# Reading a nanobody interface on a DUF86 protein

The surface this nanobody covers is built from helices and the loops beside them, with charged side chains scattered among nonpolar and aromatic ones. It belongs to a DUF86 domain-containing protein from Pseudonocardiaceae, and the sequence here may be a single domain of that protein.

Target: MKRSTFDRLNDILDAAERARRICPPDPAGMAEDTIQLSLTKLVEIIGEAANHVDAEVRAAHPGIPWRKIVGMRNHTVHNYVEVDLYTVWAVVAEELPRLVPQIKAILETLPDQD

Starting nanobody: QVQLQESGGGLVQPGGSLRLSCAASGLTSSIYLMSWYRQAPGKERELVATTLSSVNWTQYADSVKGRFTISRDNAKNTVSLQMNSLKPEDTAVYYCNLTEFDWGEKENYWGQGTQVTVSS

Backbone model:
């Protein structure tokens, strides 16, 4: 089965909503292992989905920092598997909420697919 | 380019107080950490206190808890460190640090440092 850009954009939205539900109110809550692992994985899922959005769609929406979103998985883990708590928290708490409405706007420009 | 301007260092007797200030300009992100580090001669630079721009959260080194208070003014992008009950072992150069976050990337900026000397 081929996943479309429509599917990839919805993967971003789904992962962002799941991350929002889990996100602690400040970085101290990131000390909990389950929260660290879940949020780090959700950030990776978002980056992977963004990497598979069609290049033409990405080029049409240059206000979204596609390169940074795709690459952020490379910055959320330090020294092999060490989680960067501030970086992951900042992505989930601050950057994702600003991304979500932009992704929804792109979806409105695409043919609907089931 | 982020620039940091520190002030408030000086000489004080044991048990005294000082207030450090650090003002940031040139920020490109609304989310950043502002921190105070210190470095005594012959020692490694160590974190003293940190705060986040977006939420009411602070962290302190164990050696300063109950004596030092970090506070911020987000309208002026300024952080202050109130240092009470100062001890000779608090003598160091104190550095302001700012870390901006941008989609998983970090950029660190350092002030030039301000000397705090606690001696009789």
């Amino acid at each position: 089965m081929k996943r479309s850009t429509f599917d990839r954009l919805n993967d971003i939205l789904d992962a962002a909503e799941r991350a929002r539900r889990i996100c602690p109110p400040d970085p101290a809550g990131m000390a909990e292992d389950t929260i660290q692992l879940s949020l780090t994985k959700l950030v990776e899922i978002i980056g992977e989905a963004a990497n598979h959005v069609d290049a033409e769609v990405r080029a049409a929406h240059p206000g979204i920092p596609w390169r940074k979103i795709v690459g952020m998985r490379n910055h959320t883990v330090h020294n092999y598997v060490e989680v960067d708590l501030y970086t992951v928290w900042a992505v989930v708490a601050e950057e994702l909420p600003r991304l979500v409405p932009q992704i929804k706007a792109i979806l409105e420009t695409l043919p609907d697919q089931d | 380019q982020v620039q940091l301007q520190e002030s408030g260092g000086g000489l004080v007797q044991p048990g005294g107080s000082l207030r450090l200030s650090c003002a940031a300009s040139g920020l490109t992100s609304s989310i950043y950490l502002m921190s105070w580090y210190r470095q005594a001669p012959g020692k490694e630079r160590e974190l003293v206190a940190t705060t986040l721009s977006s939420v009411n959260w602070t962290q302190y080194a164990d050696s300063v808890k109950g004596r030092f208070t970090i506070s911020r003014d987000n309208a002026k992008n300024t952080v202050s460190l109130q240092m009470n009950s100062l001890k000779p072992e608090d003598t160091a150069v104190y550095y302001c640090n700012l870390t901006e976050f941008d989609w998983g990337e970090k950029e660190n900026y350092w002030g030039q440092g301000t000397q705090v000397t606690v001696s009789s």

All structures and outcomes here come from computation, and none from experiment. Each trial edits the parent sequence, meaning the best design so far, and is compared with it. Edits always refer to the binder, whose three binding loops are CDR1, CDR2 and CDR3. Numbering runs sequentially along each chain and follows no antibody scheme.

## Around the target's Glu94, Arg98 and Tyr86

Q: In the binder, Ile31 of CDR1 rests against target Ala90 and Glu94, and Ser54 of CDR2 hydrogen-bonds to Glu94. Where does the I31M, S54K variant land relative to the parent sequence?

A: Below it in the prediction. Met31 touches target Trp89 and Glu94, and Lys54 makes a salt bridge to Glu94, but binder Ser30 loses its hydrogen bond to target Arg98. Pairing opposite charges does not guarantee a net gain.

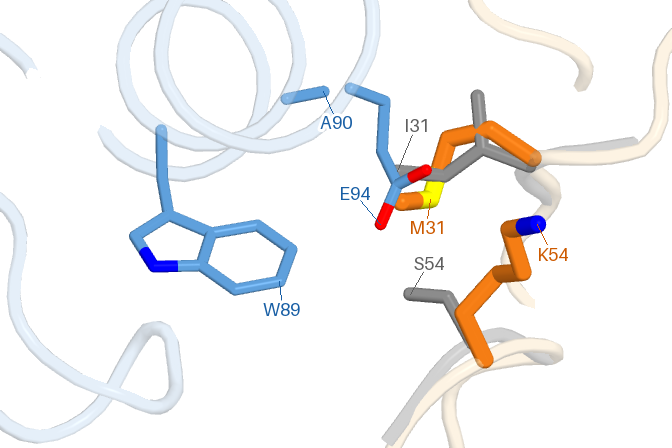
I31M and S54K near target Trp89, Ala90 and Glu94, with old side chains in gray, new ones in orange and target residues in blue. Each close-up shows one of several predicted models, with close polar atoms joined by dashes; the description keeps to bonds found in a majority of the models.

Q: Binder Gln59 hydrogen-bonds to target Tyr86. In CDR3, Phe101 lies on target Tyr86, Thr87 and Ala90, Gly104 grazes the surface, and Glu105 meets target His75. With Q59F, F101T, G104T and E105D, how would affinity compare?

A: Predicted affinity is much lower. Phe59 cannot make the hydrogen bond, Thr101 keeps only Tyr86, and Asp105 leaves His75. Thr104 gains packing, but binder Trp103 loses its backbone hydrogen bond to target Glu95. No single edit can be blamed.

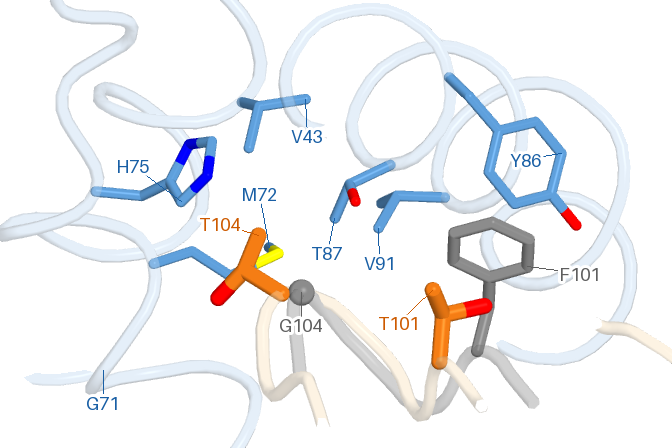
G104T and F101T beside target Met72, His75, Tyr86 and Thr87.

Q: Binder Ser30 and Ser54 hydrogen-bond to target Arg98 and Glu94, respectively. Do S30D and S54T make a better, worse or equivalent binder?

A: A better one, as modelled, and both edits enter the parent sequence. Asp30 forms a salt bridge with Arg98, while Thr54 keeps the hydrogen bond and also packs against Glu94. Binder Ile31 now reaches target Glu95 and Arg98. Either edit could be responsible, since each adds to an existing interaction.

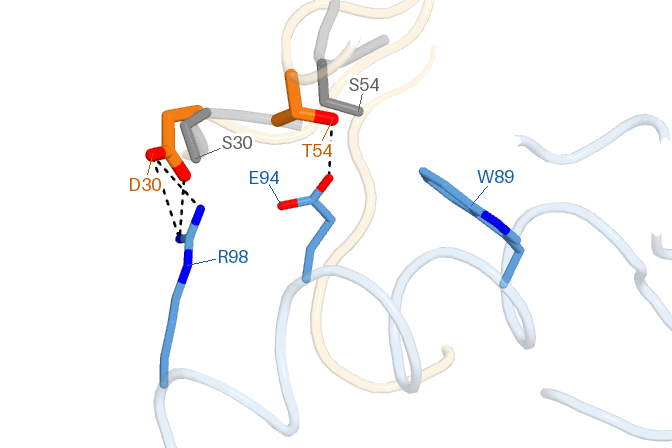
S54T and S30D with target Trp89, Glu94 and Arg98.

## CDR3 and the neighboring loops

Q: Binder Asp30 and Thr54 hold target Arg98 and Glu94. Binder Trp103 sits in a largely nonpolar pocket that includes target Ile69, Met72 and Val91, with Gly104 scarcely in contact next door. Do D30H, T54L, W103Y and G104K leave binding unchanged?

A: No, predicted binding falls sharply, and the variant has no reliably modelled position on the target. Removing a negative charge, a hydroxyl and the large indole ring together may undo several attachments at once.

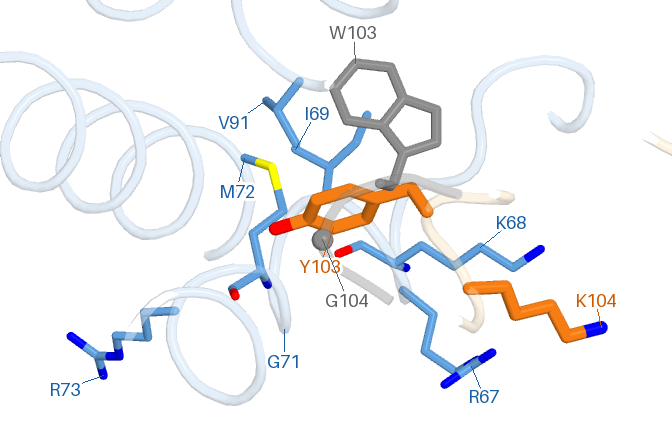
W103Y and G104K, laid onto the earlier design's pose, near target Lys68, Ile69, Met72 and Val91.

Q: Binder Asp102 forms a salt bridge with target Lys68, though it also lies near the like charge of target Glu95. Binder Thr54, Phe101 and Gly104 sit as before. What are T54S, F101L, D102G and G104S likely to do to binding?

A: They are predicted to diminish it. Ser54 still bonds to target Glu94, but Leu101 misses target Thr87, and Gly102 and Ser104 only brush the surface. The salt bridge is gone, and binder Glu105 and Lys106 lose packing, perhaps because the loop settles differently.

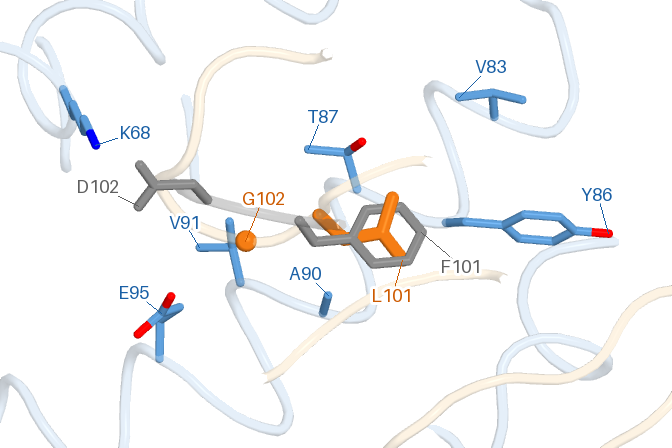
F101L and D102G near target Lys68, Tyr86, Thr87, Ala90 and Glu95.

Q: Binder Ile31 nestles against target Glu94, Glu95 and Arg98. Is the I31H variant predicted to be the better binder?

A: No, it is predicted to be far worse. His31 keeps only Glu94, and binder Trp103 loses its backbone bond to Glu95. Charged side chains have nonpolar stems, and isoleucine probably fits against these better than a flat, polar ring does.

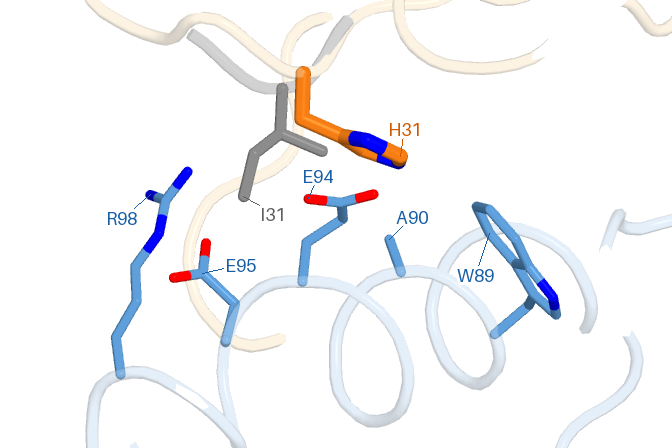
I31H beside target Glu94, Glu95 and Arg98.

Q: Binder Trp57 of CDR2 covers target Asp26, Pro27 and Tyr86, and Lys106 pairs with target Asp84. Binder Phe101 lies by Tyr86, and Trp103 fills its pocket. Where does a variant with W57K, F101W, W103V and K106Y land?

A: Far below the parent sequence in the prediction, with no dependable binding arrangement. Losing both original tryptophans is a plausible cause, though the edits cannot be separated here.

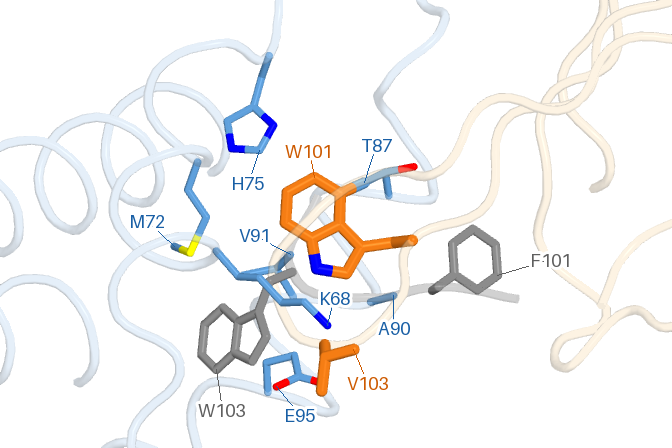
W103V and F101W near target Lys68, Met72, Thr87 and Val91.

## The patch around the target's Tyr86 and Trp89

Q: Binder Leu52 in CDR2 touches target Pro27 and Trp89. Imagine a version that differs only by L52M: how would its affinity compare?

A: Its computed affinity is higher, and Met52 is carried forward. It keeps Trp89 and lets go of Pro27, so the contacts alone do not explain the gain. A flexible, unbranched side chain may simply sit more comfortably against the target's ring.

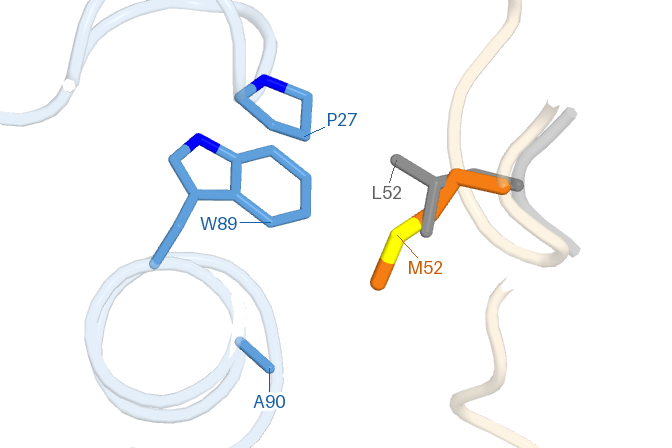
L52M with target Pro27, Trp89 and Ala90.

Q: Binder Leu33 in CDR1 leans on target Tyr86. Does L33R make a better, worse or equivalent binder?

A: An equivalent one by prediction, so the parent sequence stands. Arg33 still lies against Tyr86 and adds a salt bridge to target Asp84. The cost of pulling charged groups out of water may cancel what the pair offers.

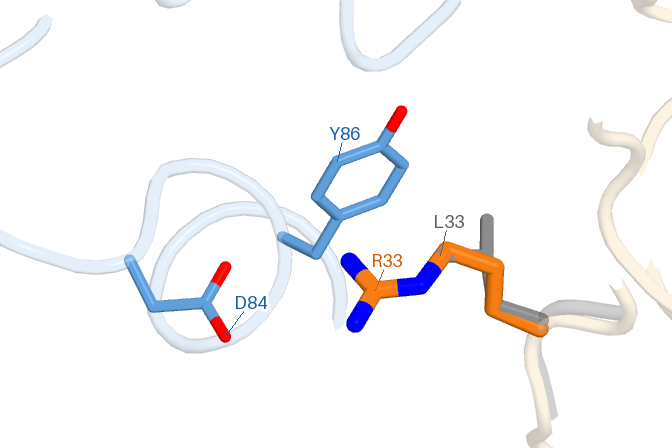
L33R beside target Asp84 and Tyr86.

Q: Binder Phe101 spans target Tyr86, Thr87 and Ala90. Does F101Y leave binding unchanged?

A: Yes, predicted binding is about the same, and the parent sequence stays. Tyr101 covers the same residues, although binder Gln59 loses its hydrogen bond to Tyr86. The ring that both residues share appears to do the work.

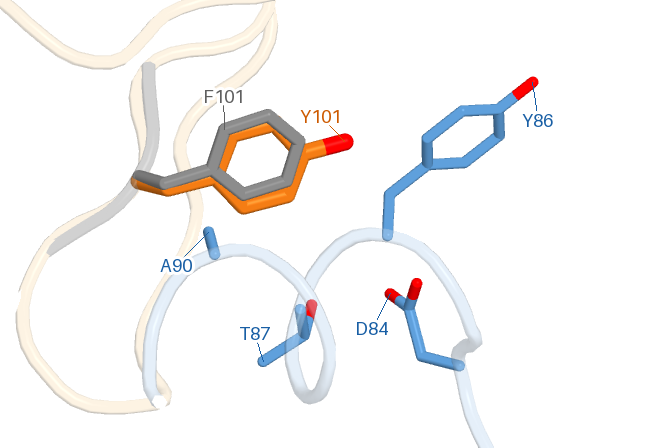
F101Y with target Asp84, Tyr86, Thr87 and Ala90.

Q: Binder Ile31 sits against target Glu94, Glu95 and Arg98, and Val55 of CDR2 against target Trp89. What are I31P and V55T likely to do to binding?

A: They are expected to weaken it greatly. Thr55 keeps Trp89 and adds target Asp26, but Pro31 retains only Glu94, and binder Asp30 ends up near the like charge of Glu95. Proline may distort CDR1, though V55T could also contribute.

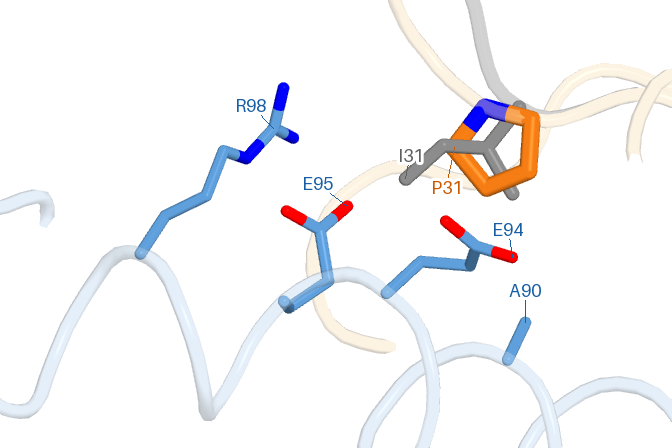
I31P near target Ala90, Glu94, Glu95 and Arg98.

Q: Binder Leu33, Trp57 and Phe101 all touch target Tyr86, with Trp57 also on target Asp26 and Pro27. Binder Thr58 has no lasting contact. Is the variant with L33R, W57Y, T58A and F101Y predicted to be the better binder?

A: Yes, it is predicted to be better, and all these edits join the parent sequence. Tyr57 keeps the tryptophan's partners, adds target Ala28 and hydrogen-bonds to Tyr86. Arg33 and Tyr101 pack as their predecessors did, and Ala58 stays off the target. L33R and F101Y were each neutral alone, which makes W57Y a tempting explanation, but T58A or the combination could matter too.

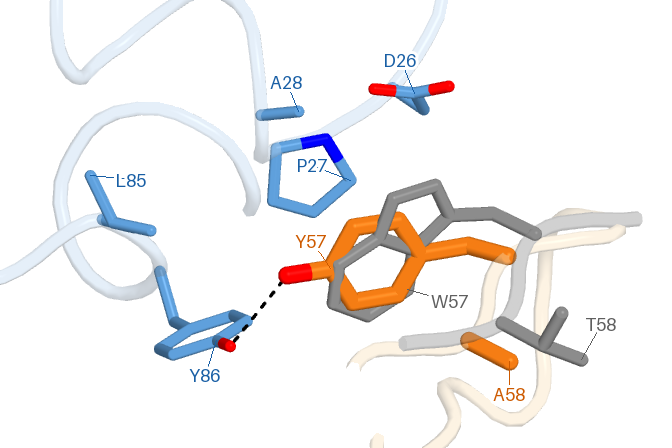
W57Y and T58A near target Asp26, Pro27, Ala28 and Tyr86.

## The target's Pro27 corner, nonpolar pocket and rim

Q: Binder Tyr57 lies across target Asp26, Pro27, Ala28 and Tyr86. Where does Y57K land relative to the parent sequence?

A: Far below it, as computed. Lys57 makes only glancing contact with Asp26, despite their opposite charges, and the hydrogen bond to Tyr86 disappears. This corner seems to need the broad face of a ring.

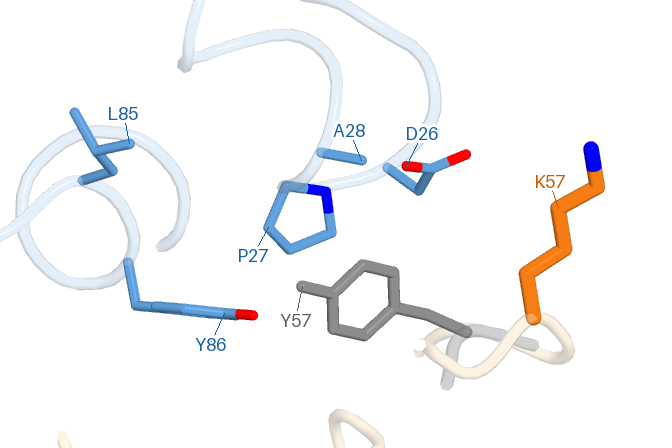
Y57K beside target Asp26, Pro27, Ala28 and Tyr86.

Q: Binder Trp103 is surrounded by target Pro65, Lys68, Ile69, Met72, Val91, Glu95, Leu96 and Leu99, with a backbone hydrogen bond to Glu95. How would affinity compare with W103R alone?

A: Predicted affinity is far lower, and no convincing complex emerges. Arginine is long, but it likely cannot fill this pocket as an indole does, and burying its charge among nonpolar residues would be costly.

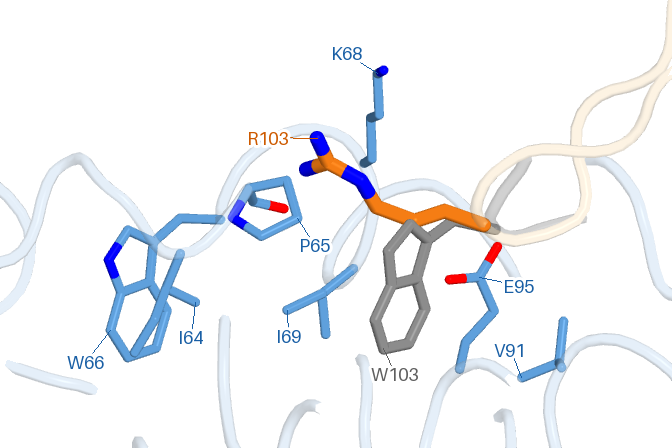
W103R, laid onto the earlier design's pose, among target Pro65, Lys68, Ile69, Val91 and Glu95.

Q: Binder Glu105 rests on target His75. Does E105S make a better, worse or equivalent binder?

A: The prediction is equivalent, so Glu105 stays. Ser105 hydrogen-bonds to His75, apparently trading one modest interaction for another. This position does not seem to need a negative charge.

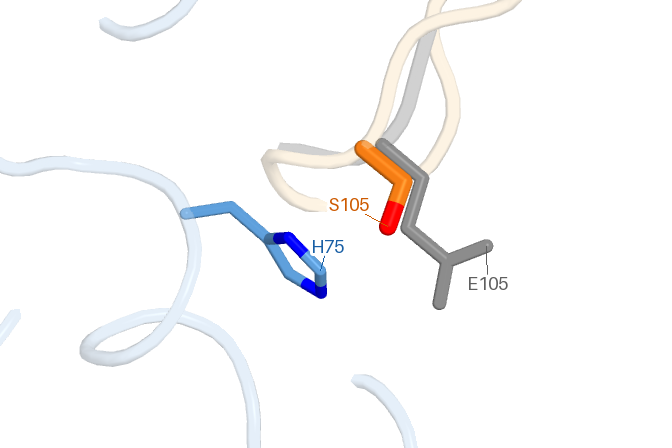
E105S next to target His75.

Q: Binder Thr54 hydrogen-bonds to target Glu94, and Tyr57 spans the corner from target Asp26 to Tyr86. Do T54N and Y57Q leave binding unchanged?

A: No, modelled binding goes down. Asn54 touches Glu94 without the hydrogen bond, and Gln57 keeps only Asp26. Both amides can form hydrogen bonds, but their geometry may not suit these partners, and the ring's packing is largely lost.

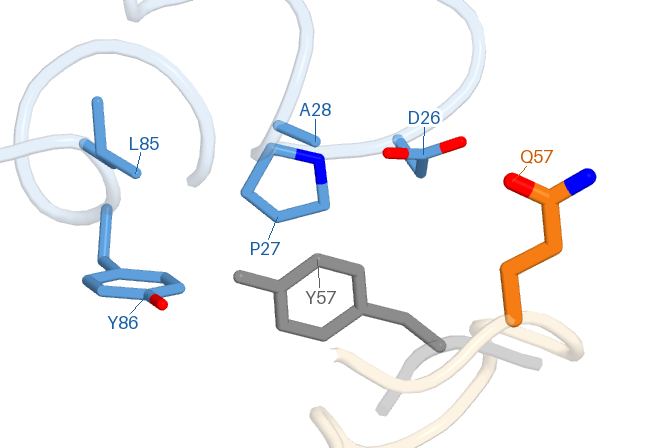
Y57Q near target Asp26, Pro27, Ala28 and Tyr86.

Q: Binder Arg33 lies along target Tyr86. What is R33N likely to do to binding?

A: It is predicted to reduce it. Asn33 hardly reaches Tyr86, and new contacts from CDR3 do not compensate. Leucine and arginine performed alike here, so what they share, enough nonpolar surface to meet the ring, probably matters more than charge.

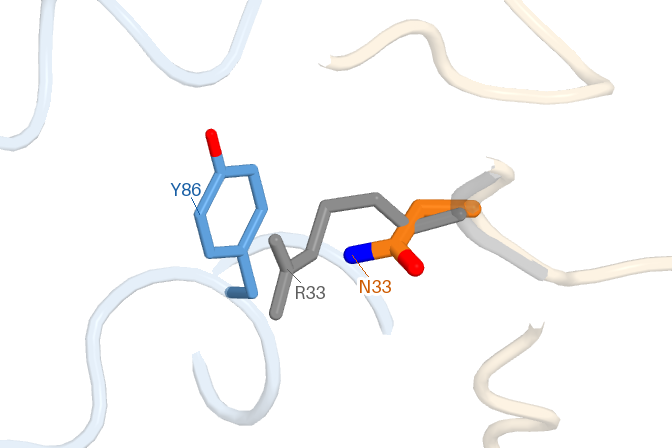
R33N beside target Tyr86.

Q: Binder Asp30 pairs with target Arg98, Thr54 bonds to target Glu94, Tyr57 covers the target's Pro27 corner, and Trp103 occupies the pocket. Is the variant with D30S, T54K, Y57M and W103V predicted to be the better binder?

A: No, it is predicted to be much worse, and its placement on the target is uncertain. Valine would leave much of the pocket empty, although the other edits also remove groups that made contacts.

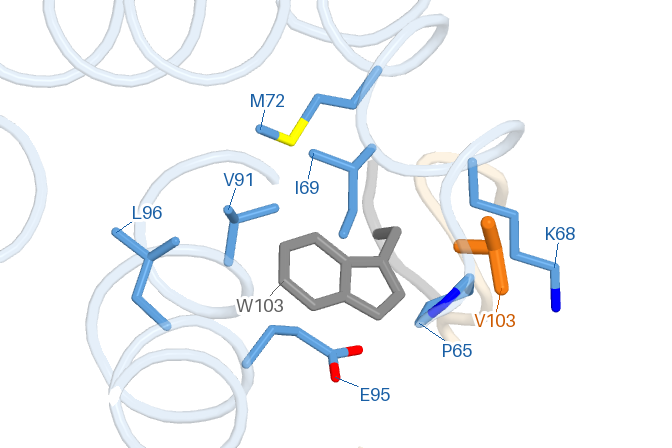
W103V, laid onto the earlier design's pose, among target Pro65, Ile69, Met72, Val91 and Leu96.

## What this surface asks of a binder

The best design carries S30D, L33R, L52M, S54T, W57Y, T58A and F101Y. It is predicted to bind far better than the starting nanobody, with a confidently modelled interface.

Final nanobody: QVQLQESGGGLVQPGGSLRLSCAASGLTSDIYRMSWYRQAPGKERELVATTMSTVNYAQYADSVKGRFTISRDNAKNTVSLQMNSLKPEDTAVYYCNLTEYDWGEKENYWGQGTQVTVSS

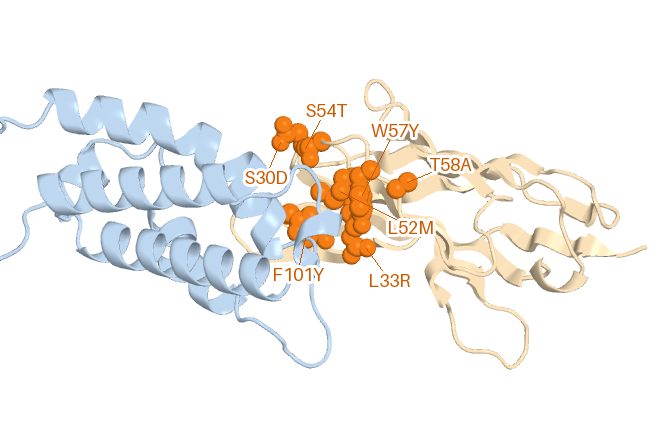
The whole final complex, with the target in pale blue, the binder in pale orange and side chains that differ from the start as orange spheres.

The predictions favor a tryptophan at binder position 103, filling the target's nonpolar pocket. Every variant without it lacks a reliable complex, though only arginine was tried alone. They also favor a ring at binder position 57, with tyrosine in the best design, and isoleucine at 31 against target Glu94, Glu95 and Arg98.

Around target Tyr86 and Trp89, the predictions favor packing: phenylalanine or tyrosine at binder position 101, leucine or arginine at 33, and methionine at 52. Among the polar contacts, they favor binder Asp30 and Thr54 as a pair, facing target Arg98 and Glu94. The best design also keeps salt bridges from binder Asp102 and Lys106 to target Lys68 and Asp84, though neither was tested alone, while binder position 105 accepts glutamate or serine.

The predictions argue against trading the rings at binder positions 57 and 103 for positive charges, putting histidine at 31, or shortening 33 to asparagine. On this surface, they favor keeping side chains well packed over adding a charge just because an opposite one is nearby.